A tryptophan on one of the target's helices offers a binder a broad, greasy surface, with small alanines and charged side chains nearby. The target is a bacterial four helix bundle protein, and the binder is a 70-residue minibinder.

Target sequence: MDLTTAREIRAGIDATELDGLRRDLYRKALDYAHIRATWALFSIEERLEKDRGRTLAHNAFIDACNILSRNMAKAGEDNAWRALLTDERKTIGDFACWLHALVAIEMR

Starting binder: MSFKKALKFYESLSPEKREQVRELARRVRETGDLEEAFEGIRRILEGEDVESKEELIYGFQILIVYLATQ

Co-folded model of the target and the binder:
Amino acid sequence: MDLTTAREIRAGIDATELDGLRRDLYRKALDYAHIRATWALFSIEERLEKDRGRTLAHNAFIDACNILSRNMAKAGEDNAWRALLTDERKTIGDFACWLHALVAIEMR
Amino acid sequence: MSFKKALKFYESLSPEKREQVRELARRVRETGDLEEAFEGIRRILEGEDVESKEELIYGFQILIVYLATQ
């Protein structure tokens, strides 16, 4: 996922007035980004042990994206950003990392 | 505080390792592949003696994105 696409999706998320769902999405993005960031430190054996936790974090993040998108639609908000975020594991994981890093840079 | 820690540590790296970090950032700018860059950070830091590898690697991932956006 390139930077331009990541920024466009983030702008769509940040436009919501559903503050609780946006905060939950960001928290889950942070959790998943942390696992992806530290994955490189683990041996093959450790990665096998931690694979379930990585899958749970991935699923929690994609669920938060889906919940926000559905509730934005119910509230009459533009949720077109969701279509830009395809459901491929690599794409979802890279977006979690993009989202967290962009926020962290701004909050410096 | 991860980003500021990573930046300070990056500045303490050898010129060769600093250039390797910049190369990872250029690749991220060109390809958008963050997962590949994260493996590259591990390799760069492998020879470094650090107490908080997990926190430092996390900060370096933010640093890579920062450098890619410059």

Nothing here has been measured: structures and binding outcomes alike are predictions.

The binder's third and fourth helices make most of the initial contacts, covering the target's Trp98, Ala101 and Ile105 and a stretch from His34 to Leu41. Each variant is compared with the reference, the best design up to that point. Substitutions are always in the binder, and the residues they touch are the target's.

The first variant is Y58I+V65I, both in helix 4. Tyr58 lies against His34, Ala37 and His100 and hydrogen-bonds to the last, while Val65 touches Trp98, Ala101 and Ile105. Set against the target, the variant shows a predicted gain in affinity and becomes the reference. Ile58 rests on Thr38, and Ile65 keeps Trp98 and Ala101. Aliphatic packing may be worth more here than the lost hydrogen bond, though either substitution could be responsible.

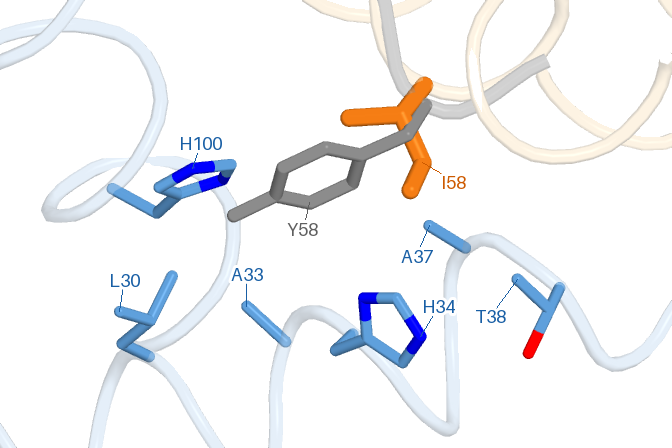
Y58I near the target's His34, Thr38 and His100, with the old side chain gray, the new one orange and target residues blue. The close-ups each come from a single predicted structure, whose polar contacts are dashed; only those that persist from model to model count as bonds in the text.

In K4E+I57V, Lys4 of helix 1 only grazes Arg108, and Ile57 of helix 4 leans on Leu41. The binder with this pair is predicted to outbind the reference, and both are kept. Glu4 has no steady contact, while Val57 touches Thr38 as well as Leu41. The binder's Ile58 now reaches His34 and its Ile62 reaches His100, so a smaller residue 57 may let the helix settle.

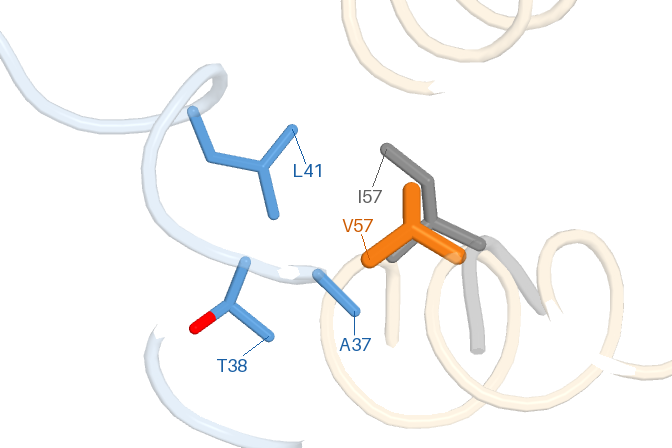
I57V beside the target's Ala37, Thr38 and Leu41.

L34H+V57R changes helix 3's Leu34, which sits against Asp94, Cys97 and Trp98, and Val57, on Thr38 and Leu41. Introducing the pair sharply lowers predicted affinity. The binder no longer has a reliable modelled position, so new contacts cannot be read. Polar side chains at two largely nonpolar contacts are a plausible cause.

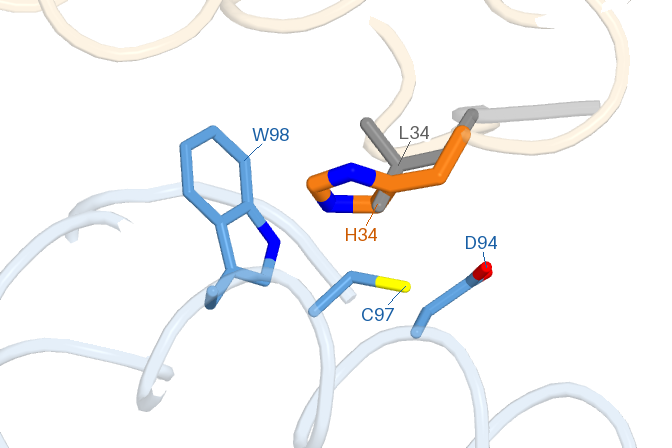
L34H with the target's Asp94, Cys97 and Trp98.

V28L+R42K alters Val28, on Trp98 from helix 2, and Arg42, on Ala40 from helix 3. With both included, the binder is expected to fall far short of the reference. The new residues keep the same partners, but salt bridges from the binder's Asp33 to Lys90 and its Glu35 to Arg36 disappear. The local contacts do not explain so large a drop.

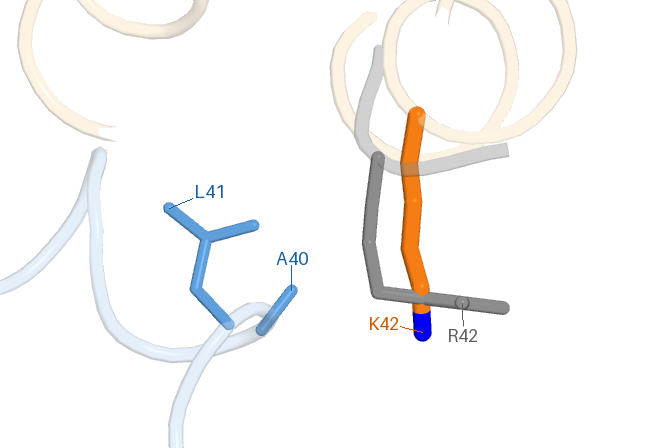
R42K next to the target's Ala40 and Leu41.

E39L+E54V replaces Glu39 in helix 3, which just brushes Ala40, and Glu54 in helix 4, which rests on Thr38. This variant looks like a much worse binder in the model. Leu39 finds no steady partner, and Val54 touches Thr38 and Leu41, while the binder's Glu35 and Phe38 both lose Arg36. Removing two acids may be costly on a face bearing several arginines.

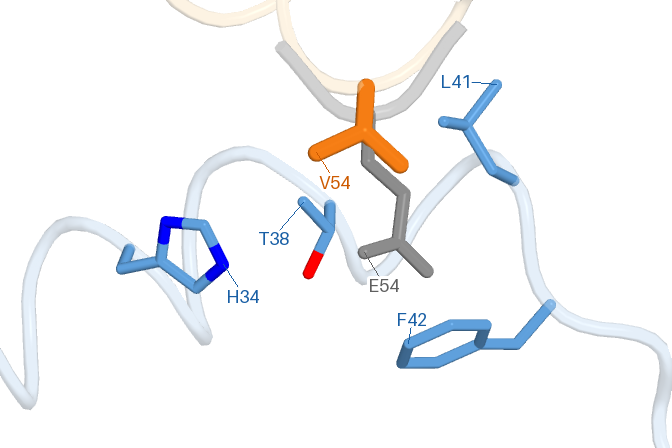
E54V among the target's His34, Thr38, Leu41 and Phe42.

E35K+E54S changes Glu54 again, along with helix 3's Glu35, which forms a salt bridge with Arg36 but lies near the like-charged Asp94. The prediction: a much worse binder. Lys35 holds no steady contact, and Ser54 scarcely reaches Thr38 and Leu41. The lost salt bridge and thinner packing could both contribute.

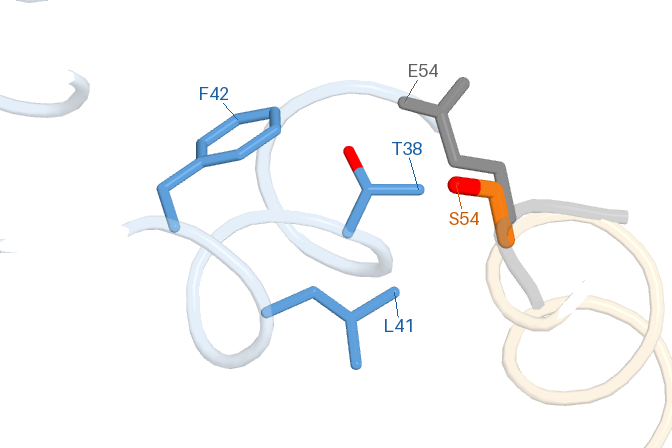
E54S near the target's Thr38, Leu41 and Phe42.

Next is I58E+I65A, where Ile58 contacts His34 and Thr38, and Ile65 covers Trp98 and Ala101. The variant shows a large computed loss in affinity. Glu58 hydrogen-bonds to His34 but leaves Thr38, and Ala65 only skims the tryptophan patch. A new polar contact apparently cannot repay the loss of nonpolar packing.

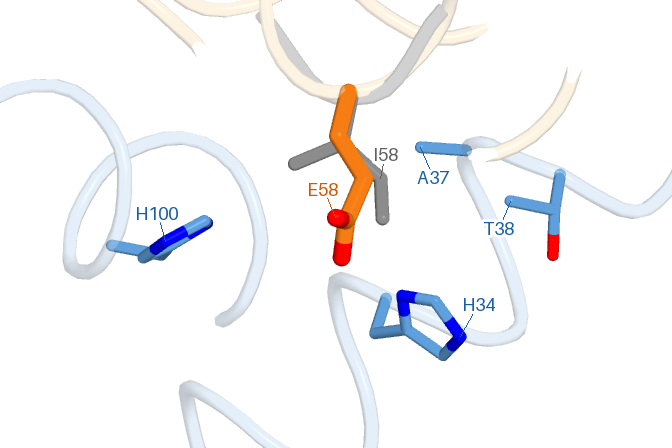
I58E with the target's His34, Ala37, Thr38 and His100.

L34I+I58E pairs the same substitution at Ile58 with one at Leu34, the residue against Asp94, Cys97 and Trp98. This binder is predicted to underperform the reference, though less severely. Ile34 retains all those partners, and Glu58 again trades Thr38 for a hydrogen bond to His34. The glutamate is the likelier culprit, and the milder loss hints that Ala65 added to the previous one.

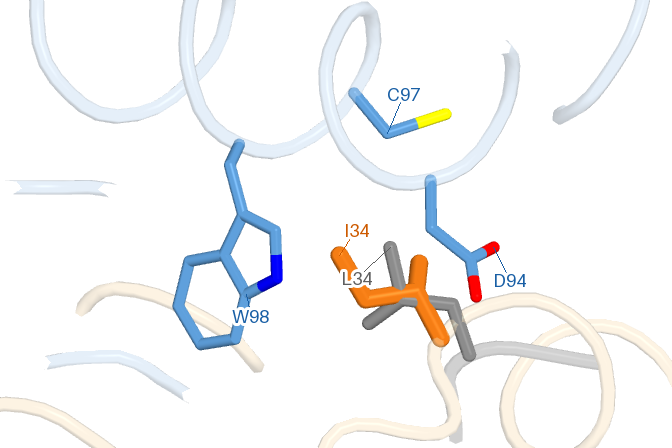
L34I against the target's Asp94, Cys97 and Trp98.

A6G+V28L+A37L combines Val28, on Trp98, with two binder alanines in helices 1 and 3 that have no steady target contact. Introducing these raises predicted affinity, and all three are carried forward. Leu28 stays on Trp98, while Gly6 and Leu37 remain off the interface. The binder's Glu54 gains Phe42, Ile65 gains Ile105 and Tyr66 gains Arg108, suggesting a subtle repositioning. Since V28L is tolerated here, suspicion for the earlier loss shifts toward R42K.

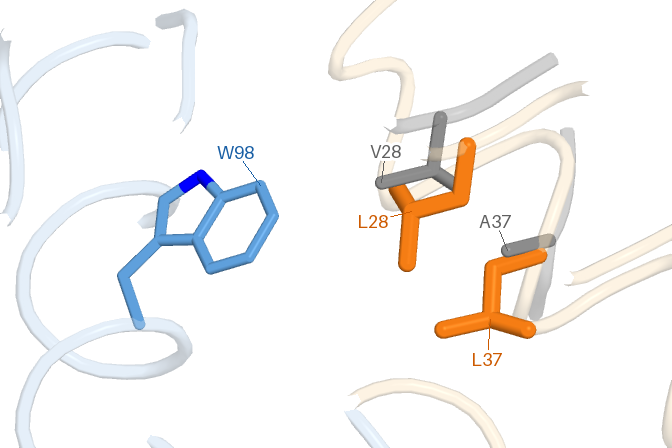
V28L and A37L, with the target's Trp98.

In L7M+Q20R+Q61T, Leu7 and Gln20 have no lasting contact, and Gln61 of helix 4 lies on the target's Ala37. With these included, the binder is expected to track the reference closely, and the reference stands. Met7 and Arg20 stay clear of the target, and Thr61 touches Ala37 only lightly, so that contact seems to contribute little.

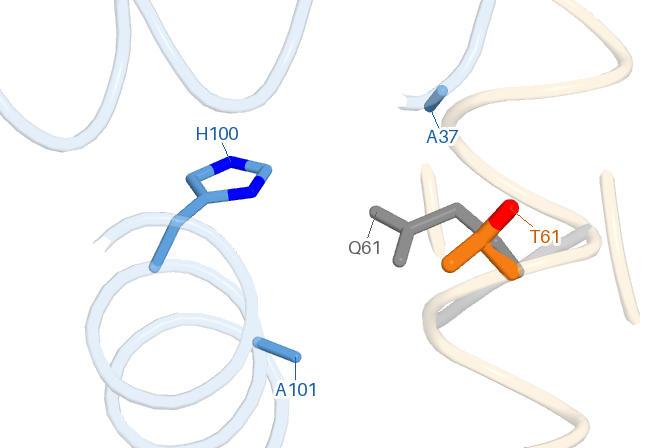
Q61T near the target's Ala37, His100 and Ala101.

G6A+I58Y+G59A alters two glycines without steady contacts, and Ile58, on His34 and Thr38. The variant looks, by prediction, far worse than the reference. Neither alanine engages the target. Tyr58 recovers its hydrogen bond to His100 but abandons Thr38. This fits the first variant's preference for isoleucine, although the alanines may share the blame.

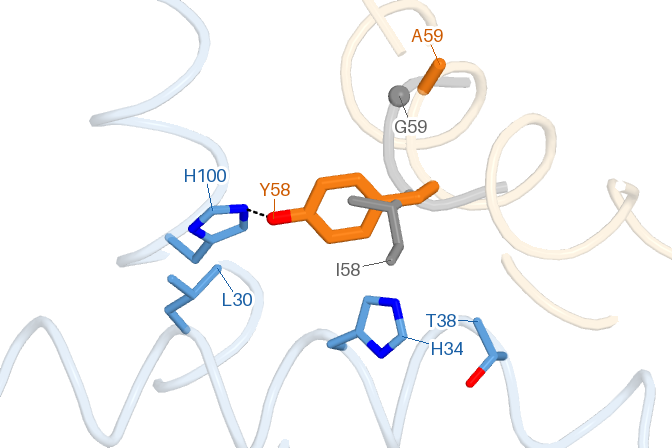
I58Y and G59A with the target's Leu30, His34, Thr38 and His100.

E35T+I58H replaces Glu35, paired with Arg36, and Ile58, on His34 and Thr38. The modelled result: a much worse binder. Thr35 makes only glancing contact with Arg36, Lys90 and Asp94. His58 hydrogen-bonds to His34 and, like glutamate and tyrosine, misses Thr38. Either the missing charge or the altered packing could account for the loss.

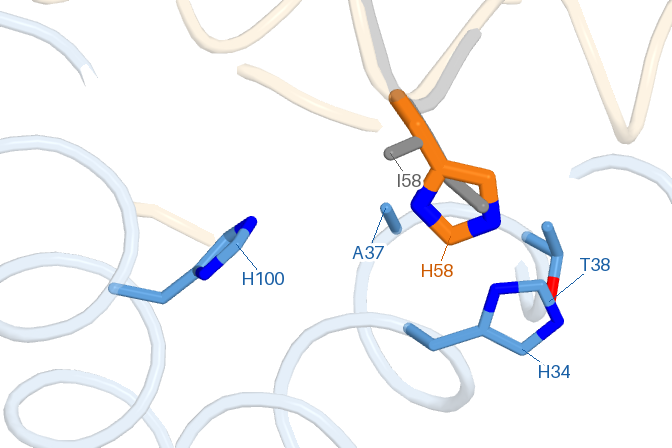
I58H beside the target's His34, Ala37, Thr38 and His100.

F38Y+I58V changes Ile58 again, along with Phe38 of helix 3, which lies across the target's Arg36, Ala37 and Cys97. The variant shows a predicted loss in affinity. Tyr38 keeps the same neighbours, whereas Val58 only brushes His34 and His100. Valine has the chemistry of isoleucine but may be too short.

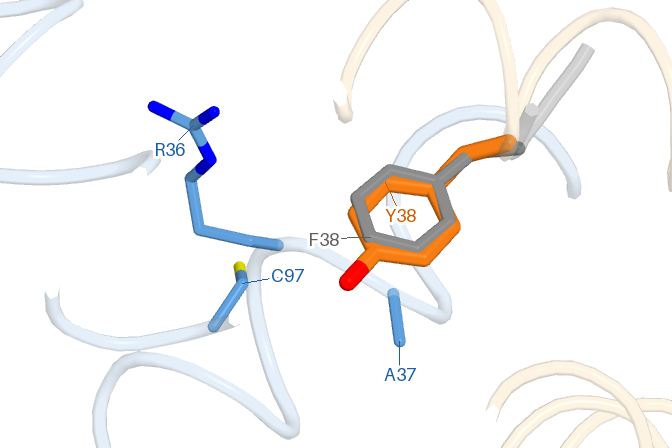
F38Y against the target's Arg36, Ala37 and Cys97.

F3L+E35D involves helix 1's Phe3, resting on Arg108, and Glu35, bridged to Arg36. The binder with this pair is computed to underperform the reference. Leu3 still meets Arg108, and Asp35 bridges to both Arg36 and Lys90 but sits near Asp94. The binder's Ile65 loses Ile105 and its Tyr66 loses Arg108, so charge repulsion or looser packing may outweigh the extra bridge.

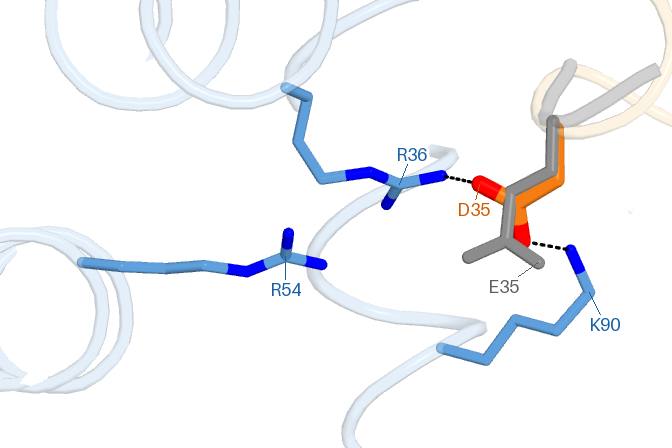
E35D among the target's Arg36, Arg54 and Lys90.

F38Y+I58Y revisits Phe38, on Arg36, Ala37 and Cys97, and Ile58, on His34 and Thr38. Introducing both greatly lowers predicted affinity. Tyr38 preserves its contacts, and Tyr58 lies on His34 and His100, away from Thr38. Only position 58 separates this from F38Y+I58V, so in this background tyrosine fares worse than valine, perhaps because its ring is too bulky.

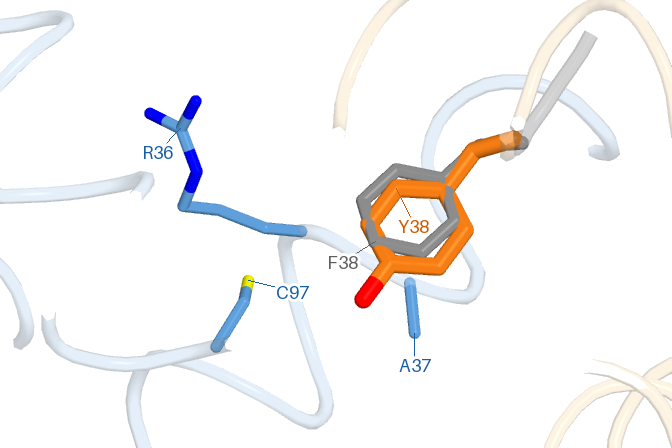
F38Y with the target's Arg36, Ala37 and Cys97.

F38E+R42E changes the same Phe38, together with Arg42, which rests on Ala40. With both included, the binder is expected to outbind the reference, and they are kept. Glu38 gives up Ala37 and Cys97 but forms a salt bridge with Arg36. Glu42 stays on Ala40 and bridges to Arg47, while the binder's Glu35 switches from Arg36 to Lys90. Matching acids to this basic patch probably explains the gain, though neither substitution is tested alone.

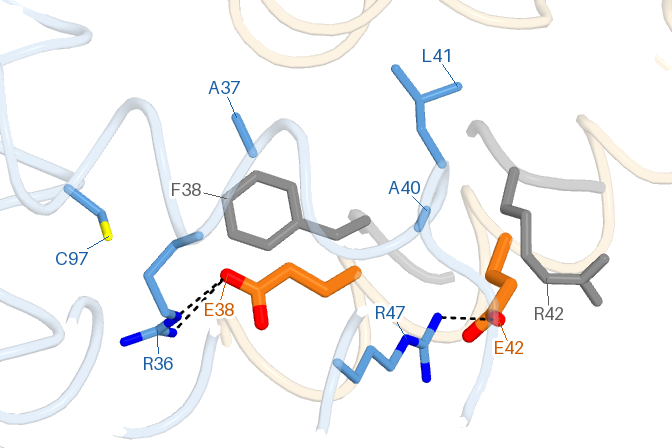
F38E and R42E near the target's Arg36, Ala40, Arg47 and Cys97.

That variant is the best overall, carrying K4E+A6G+V28L+A37L+F38E+R42E+I57V+Y58I+V65I. It is predicted to bind far better than the start, with a confidently modelled interface.

Final binder: MSFEKGLKFYESLSPEKREQVRELARRLRETGDLEELEEGIERILEGEDVESKEELVIGFQILIIYLATQ

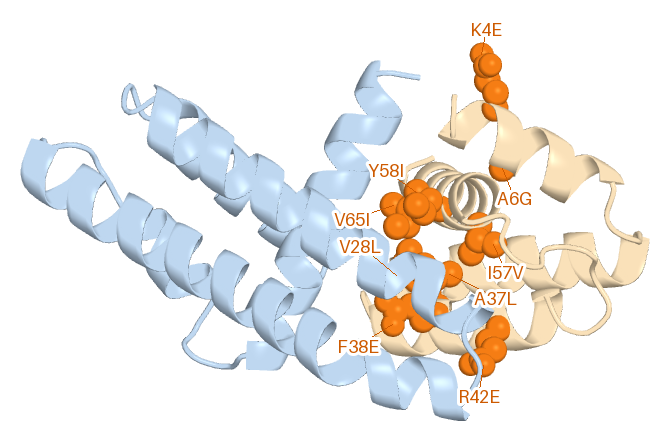
The final complex, with the target pale blue, the binder pale orange and the side chains that differ from the start as orange spheres.

The predictions favor a binder that combines fitted aliphatic packing with well-placed acids, although substitutions made in groups leave individual credit uncertain. The target's Trp98 is best covered by leucines at binder positions 28 and 34 and isoleucine at 65, which also reaches Ala101 and Ile105. The stretch bearing His34, Thr38 and Leu41 suits valine at binder position 57 and isoleucine at 58, with Glu54 retained alongside. Glutamates at binder positions 35, 38 and 42 answer the target's Lys90, Arg36 and Arg47.

The predictions disfavor variants with polar or aromatic residues at binder position 58, even when these add a hydrogen bond, and those that shorten 58 or 65. They also argue against putting histidine at 34 together with arginine at 57, and against stripping the acids from 35 and 54.